# Side-chain swaps in a nanobody against a bacterial DUF3969 family protein

Target, a bacterial DUF3969 family protein: MLQPASLAILQLLDSKTVPDKEVRYLIGWQALVLVELLQRRLVTVRYAEQMLFNLDVVQRLDRRRLRDCVEVVDWGMQLEDWEAHTPEHLTEALSRIGGLAQRLLAPRNRAQAKRKNKKQIRIRPRSAGRQADANR

Starting nanobody, numbered sequentially along the chain: EVKLVESGGGLVQPGGSLRLSCAASGSVSSMNLMGWYRQTPGKQRDLVADIFGRHGTFYGDSVKGRFTISRDNTKNTVYLQMNSLKPEDTAVYYCYGKFRGEDPYWGQGTQVTVSS

Structure prediction before any mutation:
């Protein structure tokens, strides 16, 4: 079955008007949904490959220089090999993909770059805590 | 023409150690994934360990805590340190590596024999 959502994601990745922040959000959520569905055995690895974990997606993310997104998709592309040869690794692999995907969803700001200096006591009127994801 | 060349196999007593290495020869960019499978006669190949990038390591359950996979920083060379070897680790160990979006390359295999 053709995957309508997979066609939509390629169109978004090709768009010159969709900012990289929104691409990260899309990749992160779609990867998390696929991980959950795979863990519940509601979809196959092949379905997840057709939807997201494929070369067409990787190449487009690479052209955008979104290395964090490429990493998520690259990990997903290995699931078929693990399923075929060592399916006992799938649970750990899916957990790691989920963790990488969650980092794509974390807010990015300068406060996270300063996490080493948490000795400051300051009032935080917004979201709880500063995430310490990729600080480049 | 990429070729993977394994070395370091051999005969060792139970409890011993071996270090396998695998190098890609030819003019190549960095491989995205490198690892090791092993095969005993009459069985399918088992994943022993692989490394994605520099630090994304996975291990088969039977080797966790005993084997360590690593790779050279910028080279297409992967190592497998095998400690506390057991007779059931006896197998042909195959290196594999792949580039993004391509089928894997396989080495010729190196024999590891753990015998008491």
């Amino acid at each position: 079955m053709l995957q309508p959502a997979s066609l939509a994601i390629l169109q978004l990745l090709d768009s010159k008007t969709v900012p990289d922040k929104e691409v990260r959000y899309l990749i992160g959520w779609q990867a998390l949904v696929l991980v959950e569905l795979l863990q519940r055995r509601l979809v196959t690895v092949r379905y997840a490959e057709q939807m997201l974990f494929n070369l067409d997606v990787v190449q487009r993310l690479d052209r955008r220089r979104l290395r964090d997104c490429v990493e998520v998709v690259d990990w997903g592309m290995q699931l078929e090999d693990w399923e075929a040869h060592t399916p006992e690794h799938l649970t750990e692999a899916l957990s790691r993909i989920g963790g990488l995907a969650q980092r794509l969803l974390a807010p990015r700001n300068r406060a996270q770059a300063k996490r080493k200096n948490k000795k400051q006591i300051r009032i935080r009127p917004r979201s709880a805590g500063r995430q310490a994801d990729a600080n480049r | 023409e990429v070729k993977l060349v394994e070395s370091g196999g051999g005969l060792v007593q139970p409890g011993g150690s071996l270090r396998l290495s695998c190098a890609a020869s030819g003019s190549v960019s960095s491989m995205n994934l490198m690892g090791w499978y092993r095969q005993t006669p009459g069985k399918q190949r088992d994943l022993v360990a692989d490394i994605f990038g520099r630090h994304g390591t996975f291990y088969g359950d039977s080797v966790k805590g005993r084997f360590t996979i690593s790779r050279d920083n910028t080279k297409n060379t992967v190592y497998l340190q095998m400690n506390s070897l057991k007779p059931e680790d006896t197998a042909v160990y195959y290196c594999y590596g792949k580039f993004r979006g391509e089928d894997p390359y396989w080495g010729q295999g190196t024999q590891v024999t753990v015998s008491s």

All structures and binding effects described here were predicted by computer, not measured.

## 1. T57I, F58Y and Y59I

These CDR2 swaps decreased predicted affinity, so the starting design remained the baseline. In it, the Thr57 backbone hydrogen-bonded to target Arg96, Phe58 lay against target Trp75, Trp82, Glu92, Ala93 and Arg96, and Tyr59 grazed target His89. The mutant could not be placed reliably on the target, and no single swap could be blamed.

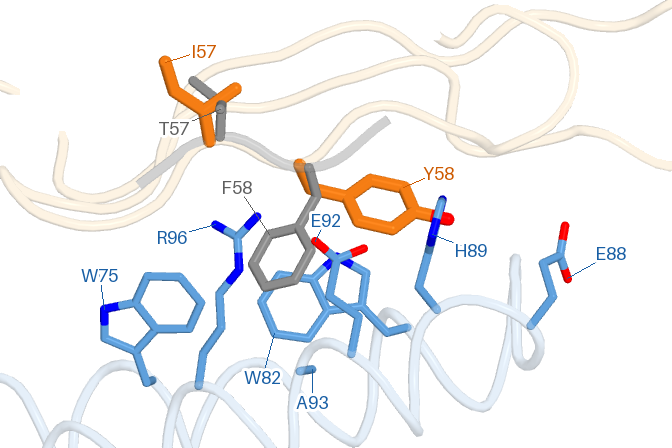
F58Y and T57I overlaid on the baseline pose near target Trp75, Trp82 and Arg96, with old side chains gray, new ones orange and target residues blue. Here and below, any dashes link polar atoms that lie close in one sampled model; the text follows the consensus of the predictions, so the two can differ.

## 2. R100K and G101L

Predicted affinity fell with this CDR3 pair. Baseline Arg100 packed against target Leu55, Val58 and Asp74 and formed salt bridges with target Asp62 and Asp74, while Gly101 brushed target Met77. The mutant's pose was uncertain. Lysine may span those acids less well than arginine's broad guanidinium group, or leucine may not fit in place of glycine.

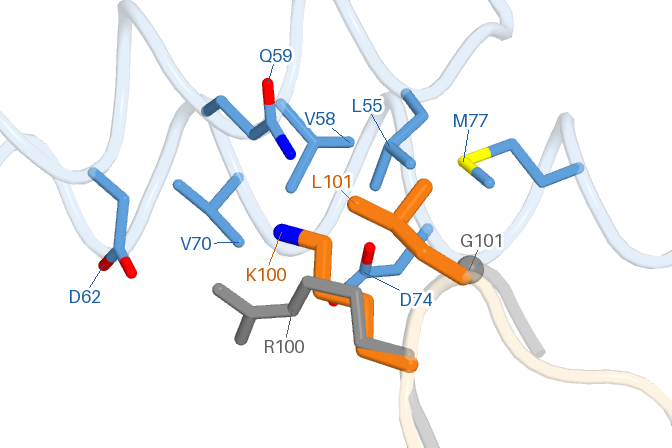
R100K and G101L overlaid on the baseline pose near target Asp62, Asp74 and Met77.

## 3. K98F

The K98F swap in CDR3 lowered predicted affinity. Lys98 had made only glancing contact with target Gln78 and Asp81, yet the mutant had no dependable pose. A positive charge probably suited this polar, acidic spot better than an aromatic ring.

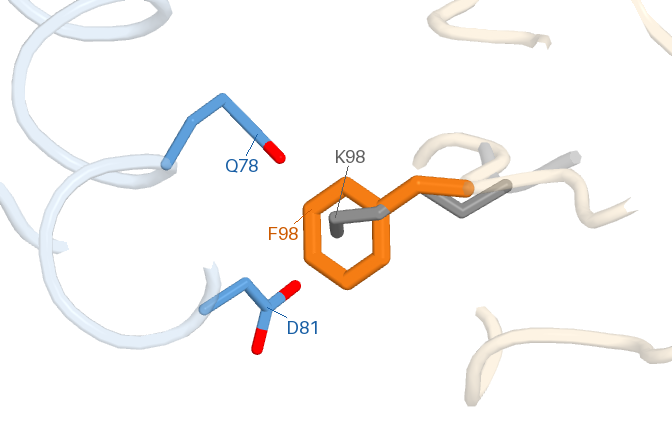
K98F overlaid on the baseline pose beside target Gln78 and Asp81.

## 4. F52M

With F52M in CDR2, predicted affinity increased, and this mutant became the baseline. Met52 rested on target Asp74 and Trp75, as Phe52 had. Nearby, binder Asp50 gained packing on target Trp75 and binder His55 on target Val70, although binder Arg54 came close to the like-charged target Arg67. A slimmer, nonaromatic side chain may have let the loop settle closer.

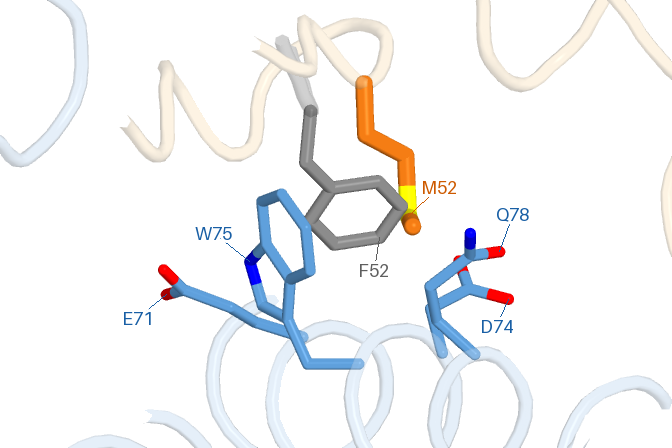
F52M with target Glu71, Asp74, Trp75 and Gln78.

## 5. L33I, T57A and F58L

Predicted affinity rose again, and all three swaps were carried forward. In CDR1, Ile33 kept leucine's contact with target Gln78 and also reached target Trp75. Ala57 lacked the earlier backbone hydrogen bond to target Arg96. Leu58 still covered target Trp75, Trp82 and Arg96, but not Glu92 or Ala93. Binder Tyr37 traded packing on target His85 for a hydrogen bond to target Trp82. Branched aliphatic side chains may have fitted the tryptophans better, though this mutant could not separate the contributions.

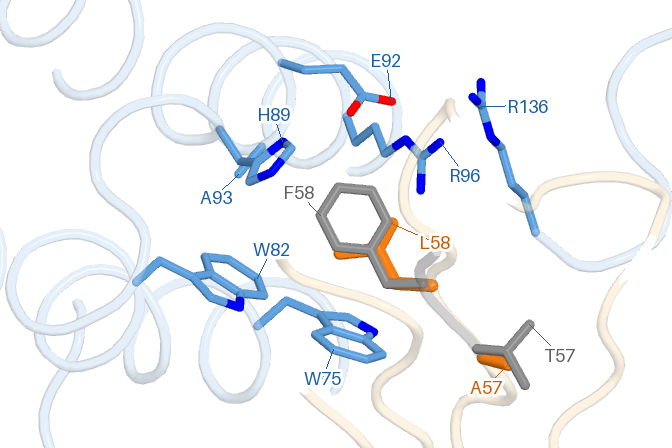
F58L and T57A near target Trp75, Trp82 and Arg96.

## 6. I33S, K98S and G101A

This combination brought a large decrease in predicted affinity. In the baseline, Ile33 packed on target Trp75 and Gln78, and Gly101 skimmed target Met77. Lys98 now hydrogen-bonded to target Gln78 and formed a salt bridge with target Asp81. No reliable pose emerged for the mutant, plausibly because the small, neutral serines gave up both packing and charge pairing.

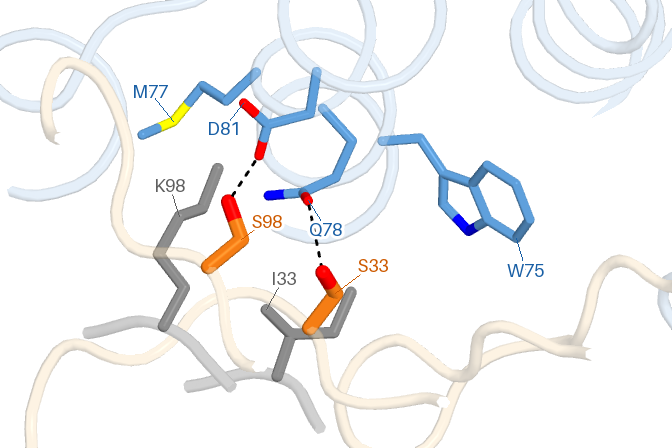
K98S and I33S near target Trp75, Gln78 and Asp81.

## 7. R54F

Predicted affinity dropped sharply with R54F in CDR2. Arg54 had no consistent target contact and the mutant's placement was uncertain, so the contacts did not explain the loss. This position may simply prefer a polar side chain.

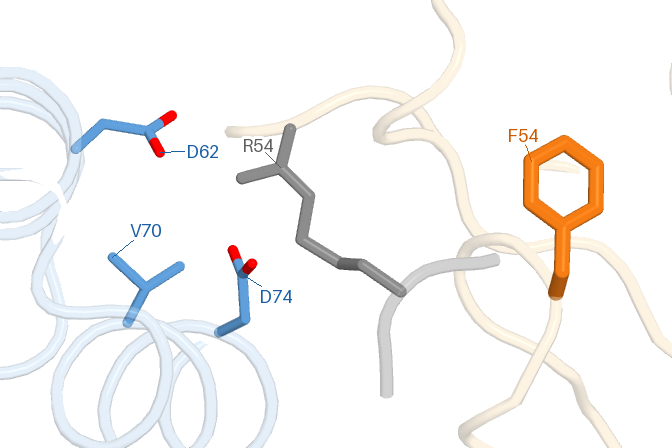
R54F overlaid on the baseline pose near target Asp62, Val70 and Asp74.

## 8. L58F

Restoring phenylalanine with L58F decreased predicted affinity, so leucine stayed. Both side chains contacted target Trp75, Trp82 and Arg96, but the mutant lost the hydrogen bond from binder Tyr37 to target Trp82. This lone reversal favored leucine in this background, perhaps because the larger ring fitted the tryptophans less comfortably.

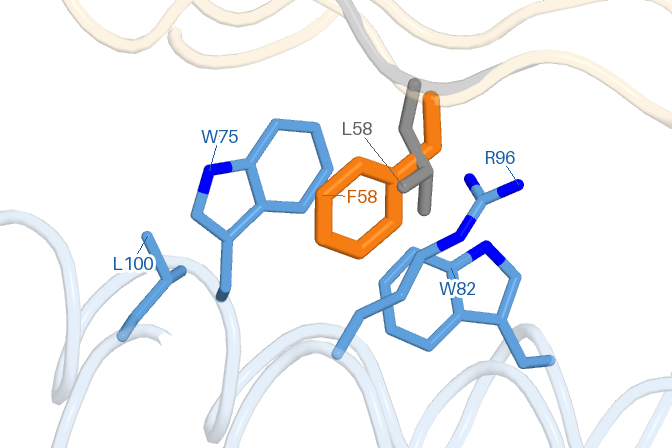
L58F with target Trp75, Trp82, Arg96 and Leu100.

## 9. M52I and R54Q

Together these swaps increased predicted affinity and gave a new baseline. Ile52 kept methionine's contacts with target Asp74 and Trp75 and added target Trp82. Neutral Gln54 lightly touched target Arg67, where arginine had made no lasting contact. Binder Asp61 gained a backbone hydrogen bond to target His89, while the bond from binder Tyr37 to target Trp82 disappeared, so that bond was evidently dispensable. Fuller hydrophobic packing, less charge repulsion or both could account for the gain.

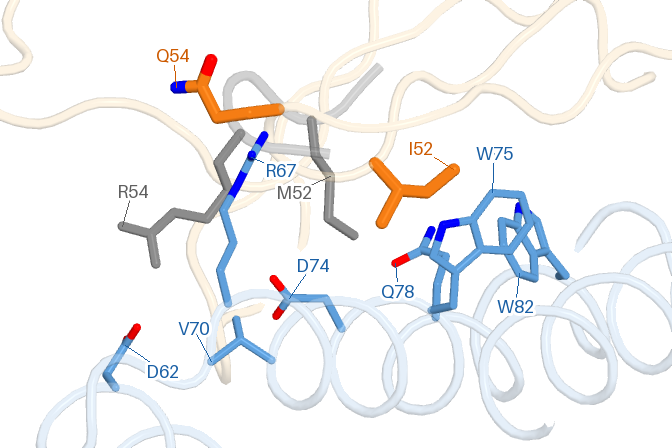
M52I and R54Q near target Arg67, Asp74, Trp75 and Trp82.

## 10. A57Y

A57Y caused a steep fall in predicted affinity. In the current baseline, the Ala57 backbone hydrogen-bonded to target Arg96. Tyr57 lost that bond and only brushed target Trp75 and Arg96, and neighboring binder Leu58 came away from target Trp75. The bulky ring probably disturbed how this stretch of CDR2 lay on the target.

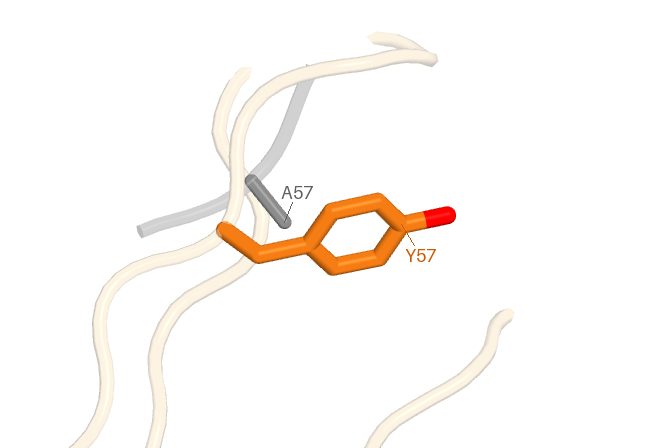
A57Y, with no target residue near enough to be drawn.

## 11. Q54R and K98F

Predicted affinity was much lower with this pair, and the mutant had no trustworthy pose. Gln54 had only grazed target Arg67, whereas Lys98 had bonded to target Gln78 and Asp81 through a charged amine that phenylalanine lacks. Earlier baselines had tolerated Arg54, and K98F had already hurt by itself, making it the likelier cause.

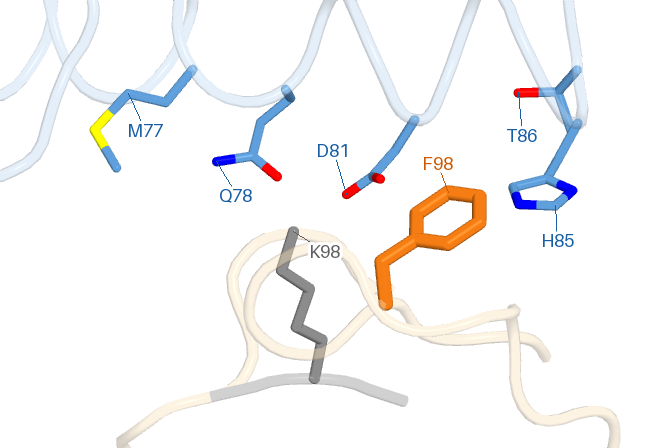
K98F near target Gln78, Asp81 and His85.

## 12. G56L

The CDR2 swap G56L greatly decreased predicted affinity. Gly56 had sat in faint contact with target Glu71 and Trp75, and the mutant could not be positioned with confidence. There may have been no room for a side chain, or the loop may have needed backbone angles that glycine adopts most easily.

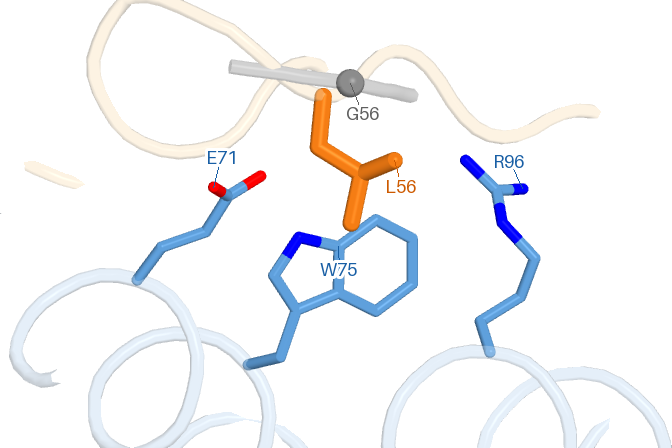
G56L overlaid on the baseline pose near target Glu71, Trp75 and Arg96.

## 13. I52N and K98L

A large loss of predicted affinity followed these swaps. Ile52 had packed against target Asp74, Trp75 and Trp82, and Lys98 had bonded to target Gln78 and Asp81. The mutant, whose pose was unresolved, carried a polar amide where the baseline faced tryptophans and a hydrocarbon where it faced an acid. Either mismatch could have been costly.

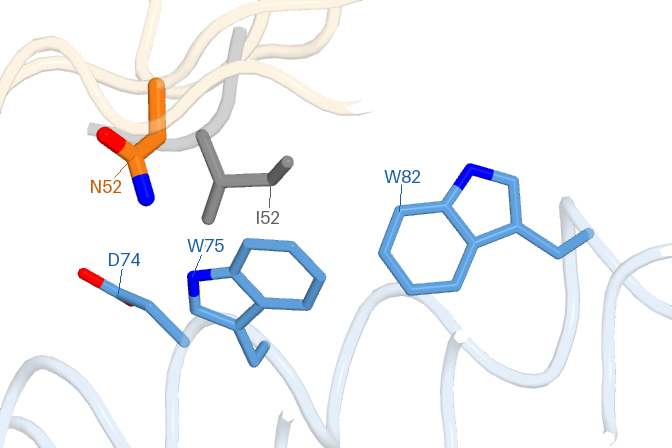
I52N overlaid on the baseline pose beside target Asp74, Trp75 and Trp82.

## 14. Q54R, Y59F and K98F

Here too, predicted affinity decreased steeply. The nanobody adopted a different pose in which none of the swapped residues held a steady target contact. Gone were the light touches of Gln54 on target Arg67 and Tyr59 on target His89 and Glu92, along with the Lys98 bonds to target Gln78 and Asp81. Since Q54R and K98F had already fared badly together, little could be learned about Y59F.

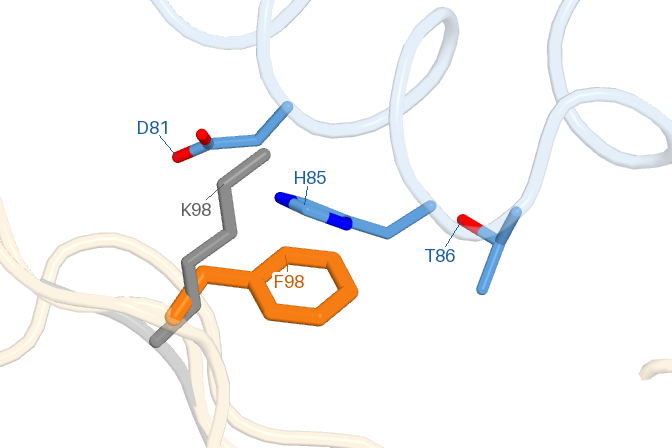
K98F near target Asp81, His85 and Thr86, with the baseline binder overlaid on the mutant's pose.

## 15. I33T

I33T increased predicted affinity, and the mutant became the baseline. Ile33 had by now packed only on target Gln78. Thr33 kept that packing and added a hydrogen bond to the same residue, while binder Lys98 lost its own hydrogen bond to it. Threonine is β-branched like isoleucine but carries a hydroxyl, which probably made it a better partner for the glutamine amide.

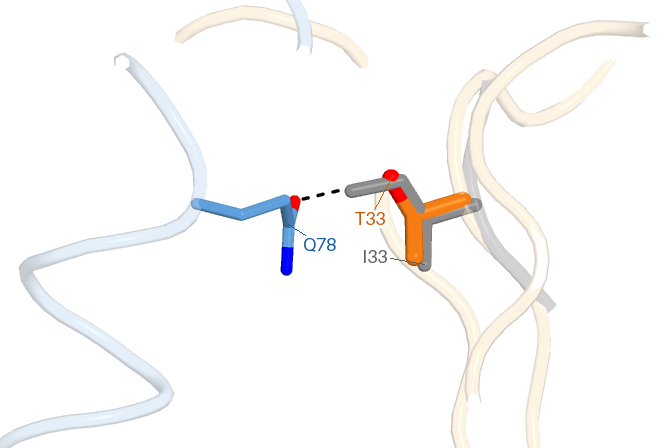
I33T beside target Gln78.

## 16. T33D, G101E and P104L

Predicted affinity fell heavily with these swaps, so the baseline was kept. Thr33 had packed on and hydrogen-bonded to target Gln78, while Gly101 and Pro104 had lightly touched target Met77 and Asp81, respectively. The mutant gave no credible pose. The added carboxylates may have been repelled by target Asp74 and Asp81, and replacing glycine and proline may have reshaped CDR3.

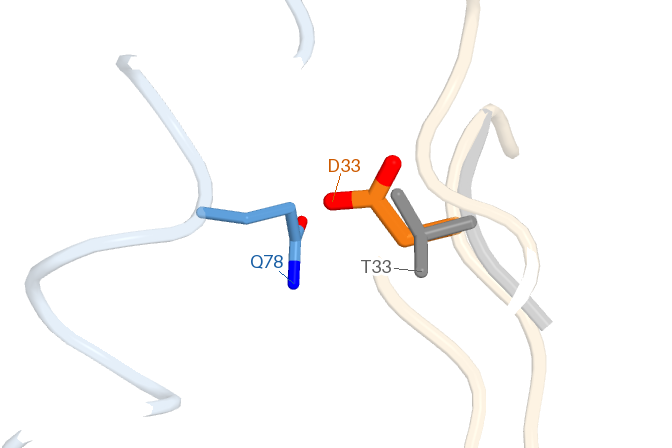
T33D overlaid on the baseline pose beside target Gln78.

## What the predictions favor against this target

The best design was mutant 15, which differed from the start by L33T, F52I, R54Q, T57A and F58L. Its predicted affinity was far higher, and its interface was modelled with confidence.

Final sequence: EVKLVESGGGLVQPGGSLRLSCAASGSVSSMNTMGWYRQTPGKQRDLVADIIGQHGALYGDSVKGRFTISRDNTKNTVYLQMNSLKPEDTAVYYCYGKFRGEDPYWGQGTQVTVSS

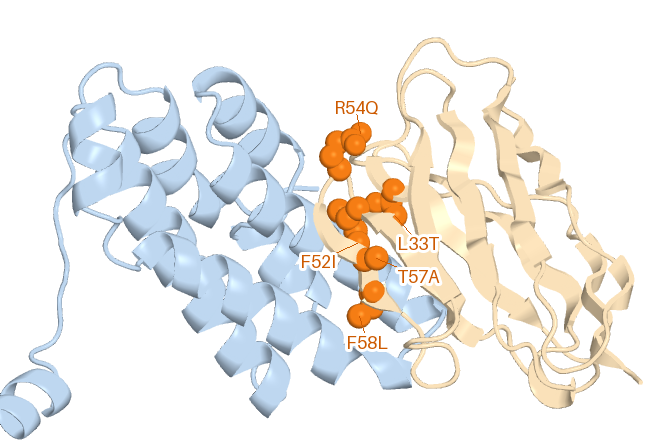
The whole final complex, with the target pale blue, the binder pale orange and side chains that differ from the start as orange spheres.

On this largely helical site, the predictions favored medium-sized aliphatic side chains against target Trp75 and Trp82. Binder Ile52 and Leu58 filled that role, and phenylalanine did less well at either position. Beside them, binder Asp50 hydrogen-bonded to target Trp82.

The target's acids were matched by positive charges: binder Lys98 paired with target Asp81, Arg100 with target Asp62 and Asp74, and framework Lys64 with target Glu92. Every mutant that replaced Lys98 or Arg100 lost predicted affinity, although Arg100 was never changed alone and Lys64 was untested. Target Gln78 was best served by the small, branched, hydrogen-bonding binder Thr33. Further support came from binder Tyr96, hydrogen-bonded to target Gln78 and Asp81, and binder Leu47, packed on target Thr86 and His89.

In CDR2, the predictions favored a polar residue at 54, glycine at 56 and a small residue at 57, whose backbone bonded to target Arg96. They argued against bulky hydrophobic side chains at those positions and against removing the charge at 98. More tentatively, since the evidence came only from combined swaps, they disfavored replacing binder Gly101 or adding acids at binder positions 33 and 101.